Mutations in a nanobody against a Leptospira SCP-2 sterol transfer family protein

An aspartate lies among the leucines, isoleucines and alanines of a mostly helical site on the target, an SCP-2 sterol transfer family protein from Leptospira (possibly one domain of it). The binder is a 125-residue nanobody. All structures and outcomes here are predictions from a structural model, plausible but untested by experiment.

Target sequence: MEADNMINSTILECLTLFQEKVNENPRMKTLLKNWNPIILVESNDLNDKYFLTIKDTRIVDIQNNYSEDINHLIHLRANSENIVSVFSGKLNPANAFLNGTLEVFAQEKDQIKLDAISLVLWGI

Starting nanobody: QVQLQESGGGLVQAGGSLRLSCAASGRTSSINAMGWFRQAPGKEREFVAAILWIVDYTKYVDSVKGRFTISRDNSKNTVYLEMNSLKPEDTAVYYCGALRLLPSLILLLEGYDYWGQGTQVTVSS

Backbone model:
């Protein structure tokens, strides 16, 4: 693999592992019940965008494009390093939000649920 | 806007048990987690246990695992800390906290928006 391919896929690899952790955790059946957002993860240094589709208490899809209207959008933005750190459980998302290294464009009810996912997965 | 009232503290011999209660009143629908912290003489306030509303999740500091149990009643306005096999080092003022917005800060003082006044627990040798 060339280094450029590894760099460009680092966020996608991290999000794919995150998807696996969410989808294998039985506590997500309660936490994600009746909650069907599209989560946009945007790197502000690479200008990459990834759309996570949540449906049926799982992350069912990760795409780098999304052309349909989105009724329930949650938007997360950070540099690529902080995205990887948050989605791998190495950086507490609440701390990152409070200090501005992670931008969260969401209603409070959605932010609470996002933050609870991190807690359930990693206990941080 | 939310008031917390602890009860159940007291003096107990080592090996004994106590049950702490924390009753929340006011705008309790905004609470998403509650936790217990303690402060021993000359020490900083430390995390003991917490319980999250939105999912059945509990967390304990290692020194109390297997001895302490956090629970909540069906109304979700009262949490309990069952403390068994108490040791002199458990002596502290126990504080109840309530968290509104950021569950991932459940282990940290800074994550809690409301606090009770504390209840003294004293474990004698």
């Amino acid at each position: 693999m060339e280094a450029d391919n590894m760099i460009n896929s680092t966020i996608l690899e991290c999000l794919t592992l995150f998807q696996e952790k969410v989808n294998e955790n039985p506590r997500m059946k309660t936490l994600l019940k009746n909650w069907n957002p599209i989560i946009l993860v945007e790197s502000n240094d690479l200008n990459d965008k990834y759309f996570l589709t949540i449906k049926d208490t799982r992350i069912v899809d990760i795409q780098n494009n999304y052309s349909e209207d989105i009724n329930h959008l949650i938007h997360l933005r950070a540099n690529s390093e902080n995205i990887v750190s948050v989605f791998s459980g190495k950086l507490n998302p609440a701390n990152a939000f409070l200090n501005g290294t992670l931008e969260v464009f969401a209603q409070e009810k959605d932010q609470i649920k996002l933050d609870a996912i991190s807690l359930v997965l990693w206990g941080i | 806007q939310v008031q917390l009232q602890e009860s159940g503290g007291g003096l107990v011999q080592a090996g004994g048990s106590l049950r702490l209660s924390c009753a929340a009143s006011g705008r309790t629908s905004s609470i998403n987690a509650m936790g217990w912290f303690r402060q021993a003489p000359g020490k900083e306030r430390e995390f003991v246990a917490a319980i999250l509303w939105i999912v059945d999740y509990t967390k304990y500091v290692d020194s109390v695992k297997g001895r302490f149990t956090i629970s909540r009643d069906n109304s979700k306005n009262t949490v309990y800390l069952e403390m068994n096999s108490l040791k002199p080092e458990d002596t502290a003022v126990y504080y109840c906290g309530a968290l509104r917005l950021l569950p991932s800060l459940i282990l940290l003082l800074e994550g809690y928006d409301y606090w009770g006044q504390g209840t003294q627990v004293t474990v004698s040798s």

Numbering is sequential along each chain rather than by an antibody scheme. Target residues are labelled as such, and all others are the nanobody's. Each design is made from, and compared with, the best so far, called the working design.

The combination of L101K, L102M and L107I in CDR3 is predicted to weaken the interaction greatly. Originally, L101 rests against target E108 and I112, L102 against target A94 and L98, and L107 against target I124. The variant cannot be placed reliably. Lysine may be too polar beside target I112, but the three mutations cannot be separated.

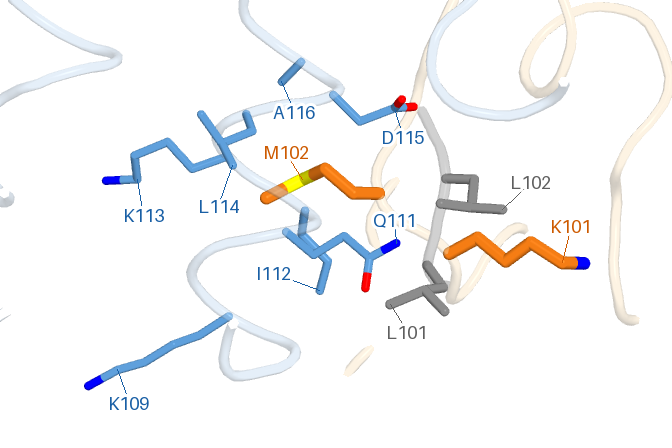
L102M and L101K, laid onto the earlier pose near target Q111, I112 and D115, with old side chains gray, new ones orange and target residues blue. Each close-up shows one of several predicted models, with close polar atoms joined by dashes; the text goes by what most predictions agree on, which may be fewer bonds.

With Y57F in CDR2 and R100Q in CDR3, the variant is expected to bind more weakly than the working design. Y57 lies against target L119, and R100 forms a salt bridge with target E108. The mutations remove a hydroxyl and a positive charge, and the resulting pose is uncertain.

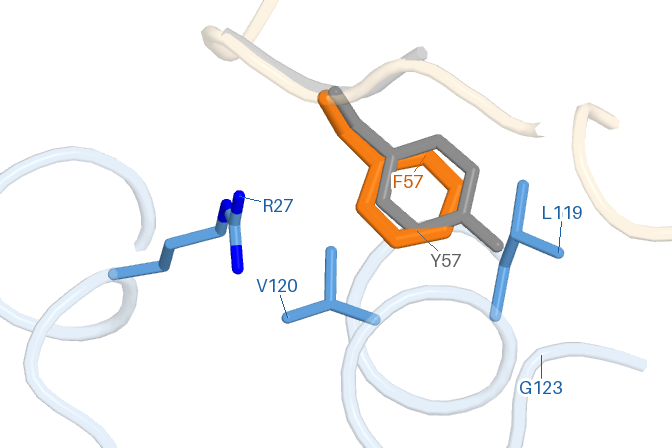
Y57F with target R27, L119, V120 and G123.

Once R100Q is made alone, the modelled interaction is severely undermined. Neutral glutamine cannot keep the salt bridge to target E108, which probably helps hold the starting CDR3 in place. No dependable pose emerges, so the contacts cannot explain why the loss was milder alongside Y57F.

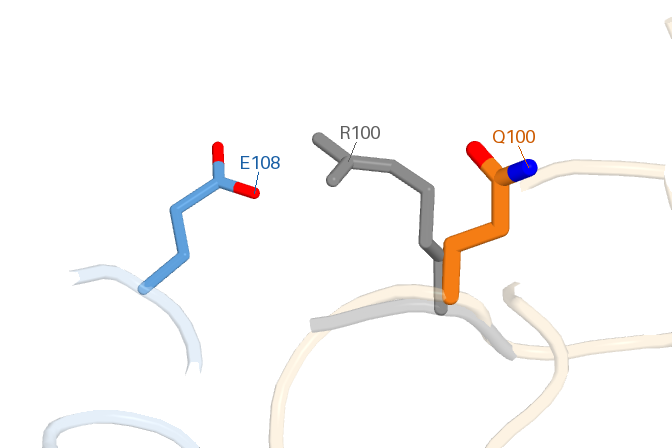
R100Q, laid onto the earlier pose beside target E108.

For Y57R, the computed outcome is negative for binding. The tyrosine ring covers target L119, whereas the arginine variant has no well-defined position. A flexible, charged side chain is presumably a poorer partner for leucine.

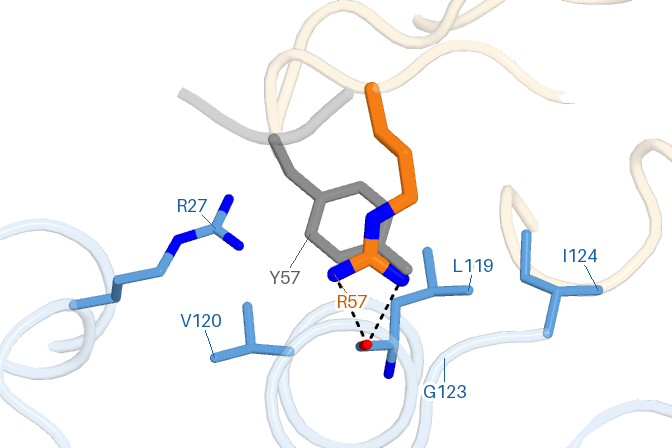
Y57R with target R27, L119 and V120.

The main point about P103S in CDR3 is that it sharply weakens predicted binding. Proline sits against target I112 and D115, and the serine variant does not settle convincingly on the site. Serine offers less nonpolar surface and loosens the backbone, and either change could matter.

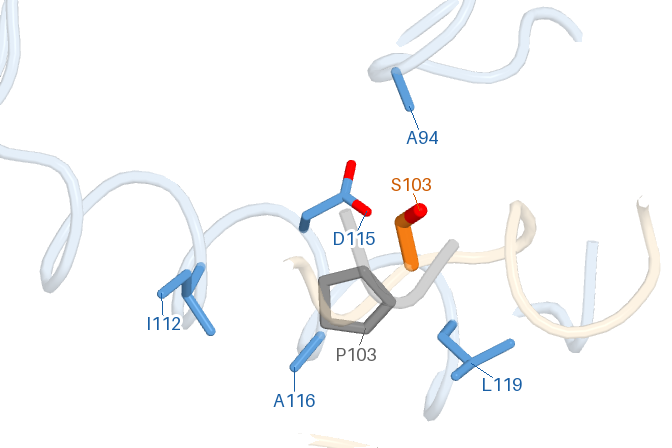
P103S, laid onto the earlier pose near target I112, D115 and A116.

Against the working design, the variant with N32D, L101F and L102M is predicted to bind far more weakly. N32, in CDR1, touches target I112, so aspartate may bring a charge against nonpolar surface. The leucines contacting target I112, A94 and L98 change too, and without a trustworthy pose no single mutation can be blamed.

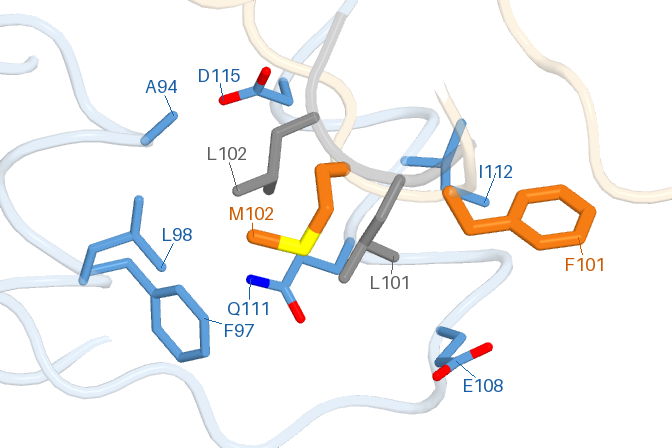
L101F and L102M, laid onto the earlier pose near target A94, L98, E108 and I112.

After L101I and L102I, the computed interaction is much weaker. Isoleucine is as hydrophobic as leucine but branches closer to the backbone, which may hinder the fit against target I112, A94 and L98. The variant's placement is too uncertain to confirm this.

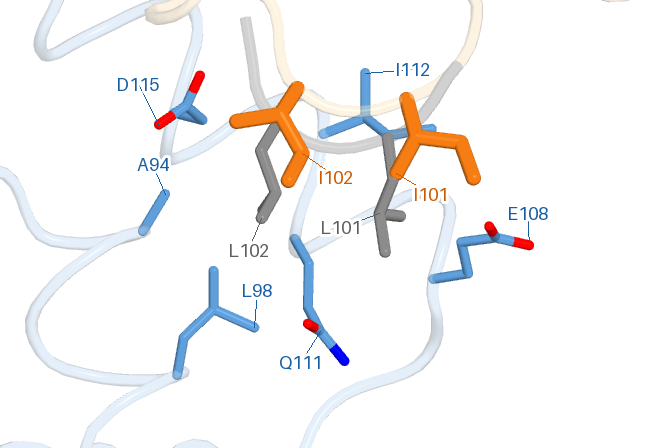
L102I and L101I with target A94, L98, E108 and I112.

Pairing L101F with P103L gives a computed gain in binding. F101 keeps target E108 and I112 and adds target Q111. L103 keeps target I112 and D115, reaches target A116, and forms a backbone hydrogen bond to target D115. Nearby, S104 gains contact with target P93 and a hydrogen bond to the backbone of target A94, while I54 trades target K113 for A116.

Leucine has the backbone NH that proline lacks, but so does serine, so nonpolar bulk probably matters too. L101F also appeared in an earlier, unfavorable combination, and neither mutation can take sole credit. Both enter the working design.

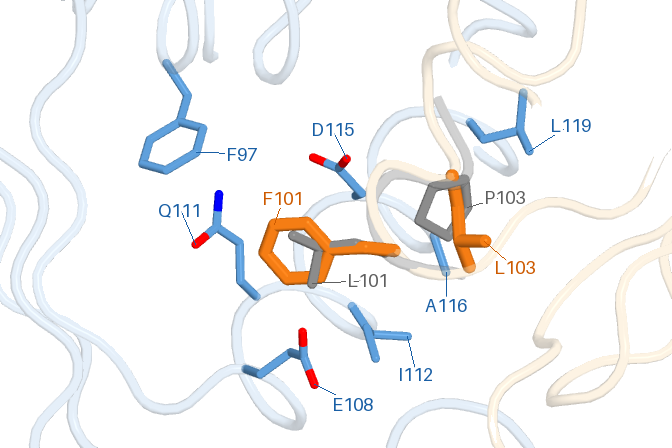
P103L and L101F with target E108, Q111, I112, D115 and A116.

Together, I54R, V55Y and S104F are predicted to weaken the interaction greatly. In CDR2, I54 meets target L31 and A116, and V55 meets target R27 and L31. In CDR3, S104 hydrogen-bonds to target N92 and the backbone of target A94. All three replacements are larger and may crowd the site, although the variant yields no reliable structure.

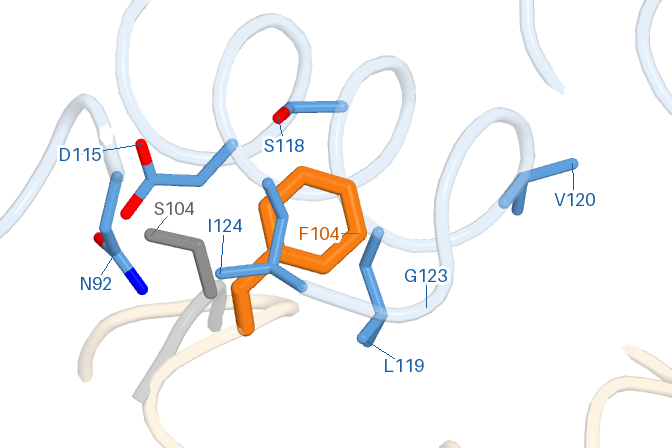
S104F, laid onto the earlier pose near target N92, D115 and L119.

Compared with the working design, the L102S variant is expected to bind much more weakly, and its pose is unresolved. Small, polar serine probably leaves uncovered the hydrophobic patch that leucine occupies at target A94 and L98.

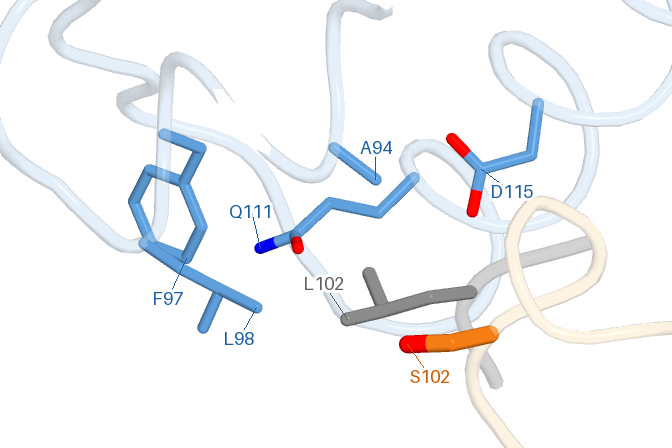
L102S with target A94, F97 and L98.

With S104I in place, modelled binding is badly undermined. Serine fits against target P93 and D115 while hydrogen-bonding to target N92 and A94. Isoleucine adds bulk and has no hydroxyl, which likely explains why the variant finds no clear position.

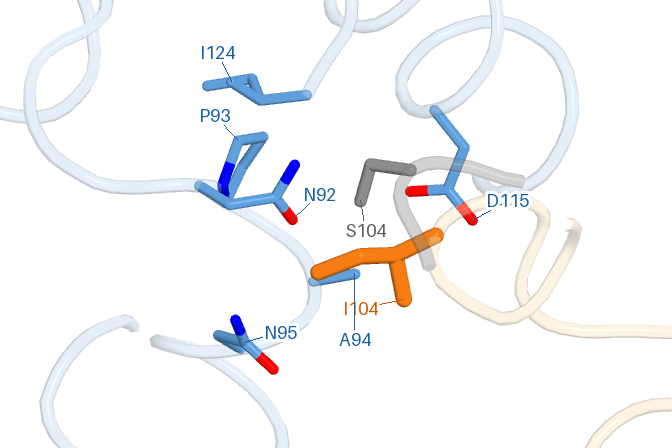
S104I with target N92, P93, A94 and D115.

For L102T, L103I and L107W, the computed outcome is strongly negative. The original leucines contact target A94 and L98, target I112, D115 and A116, and target I124, respectively. Branching near the backbone at 102 and 103, or tryptophan's size at 107, could each disturb the fit, but the uncertain pose leaves this open.

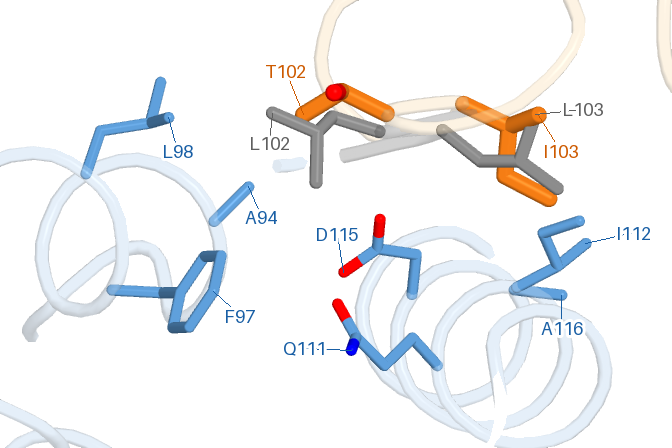
L103I and L102T with target A94, L98, I112, D115 and A116.

The predicted effect of Y57D is to weaken the interaction. Aspartate gains a salt bridge with target R27 but gives up tyrosine's contacts with target L119 and V120 and its hydrogen bond to the backbone of target L119. L52 and I106 also lose target L119, and D56 loses its backbone hydrogen bond to target R27. The new charge pair apparently cannot repay these losses.

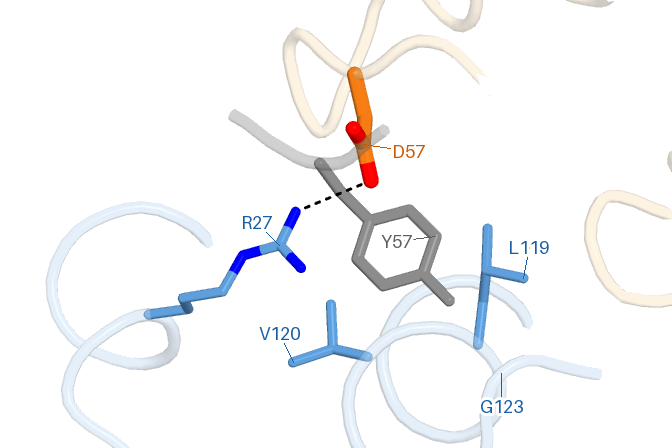
Y57D with target R27, L119 and V120.

Set against the working design, the L102F variant is predicted to bind far more tightly. Phenylalanine retains target A94 and L98 and also reaches target F97, although N32 loses touch with target I112. The larger aromatic side chain seems to fill this hydrophobic patch more completely. L102F is carried forward.

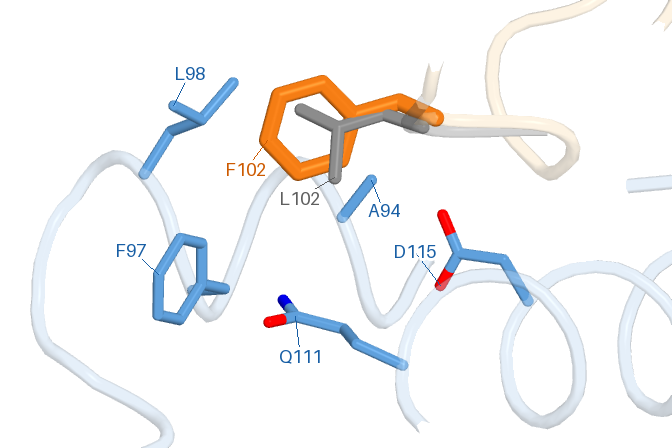
L102F with target A94, F97 and L98.

Once K59R, I106L and L109P are made, the modelled interaction is strengthened. In CDR2, K59 only grazes target G123, whereas arginine lies against it and hydrogen-bonds to its backbone. In CDR3, position 106 keeps target L119, and position 109 has no lasting target contact before or after. I54 loses target A116. Arginine's reach is a plausible explanation, but it is not tested alone. All three join the working design.

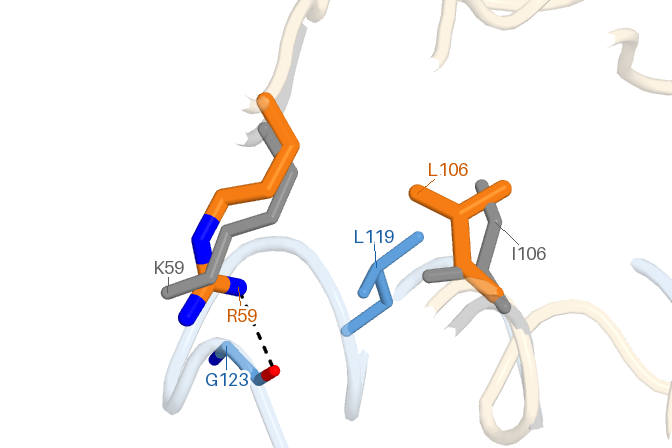
K59R and I106L with target L119 and G123.

For F102Y with S104H, the computed result is a large loss of binding. Tyrosine keeps target L98 but loses target A94 and F97. Histidine touches target N92 and A94 without any of serine's hydrogen bonds to them or to target D115. L105 also loses target A94 and R59 no longer rests against target G123, though N32 regains target I112. Either the added hydroxyl or the bulkier histidine could be displacing the loop.

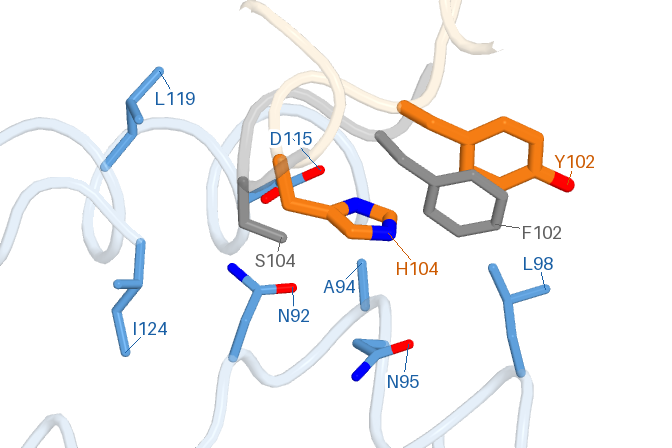
S104H and F102Y with target N92, A94, L98 and D115.

The best design overall carries K59R, L101F, L102F, P103L, I106L and L109P. It is predicted to bind far better than the starting nanobody, and its interface is modelled with confidence.

Final nanobody: QVQLQESGGGLVQAGGSLRLSCAASGRTSSINAMGWFRQAPGKEREFVAAILWIVDYTRYVDSVKGRFTISRDNSKNTVYLEMNSLKPEDTAVYYCGALRFFLSLLLLPEGYDYWGQGTQVTVSS

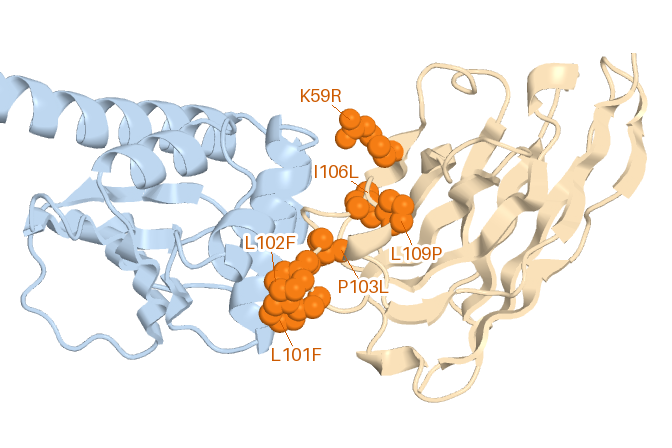
The whole final complex, with the target pale blue, the nanobody pale orange and side chains that differ from the start as orange spheres.

Against this target, the predictions favor a hydrophobic CDR3 around one small polar residue. Phenylalanine at 102 covers target A94, F97 and L98, and is the clearest single gain. Phenylalanine at 101 and leucine at 103, favored as a pair, cover target E108, Q111, I112 and A116. Serine at 104 hydrogen-bonds to target N92, A94 and D115, with the backbone at 103 also engaging target D115. Leucines at 105 and 106 meet target A94 and L119. In CDR2, the favored design has aliphatic residues at 54 and 55 against target L31, tyrosine at 57 over target L119 and V120, and arginine at 59 beside target G123.

The predictions disfavor serine at 102 or 103, bulky residues at 104 and either charge at 57. Isoleucine at 101 to 103 and methionine, threonine or tyrosine at 102 are also suspect, though they appear only in combinations. Arginine at 100 is best retained, since replacing it is costly in the starting design, although its salt bridge is not among the final contacts.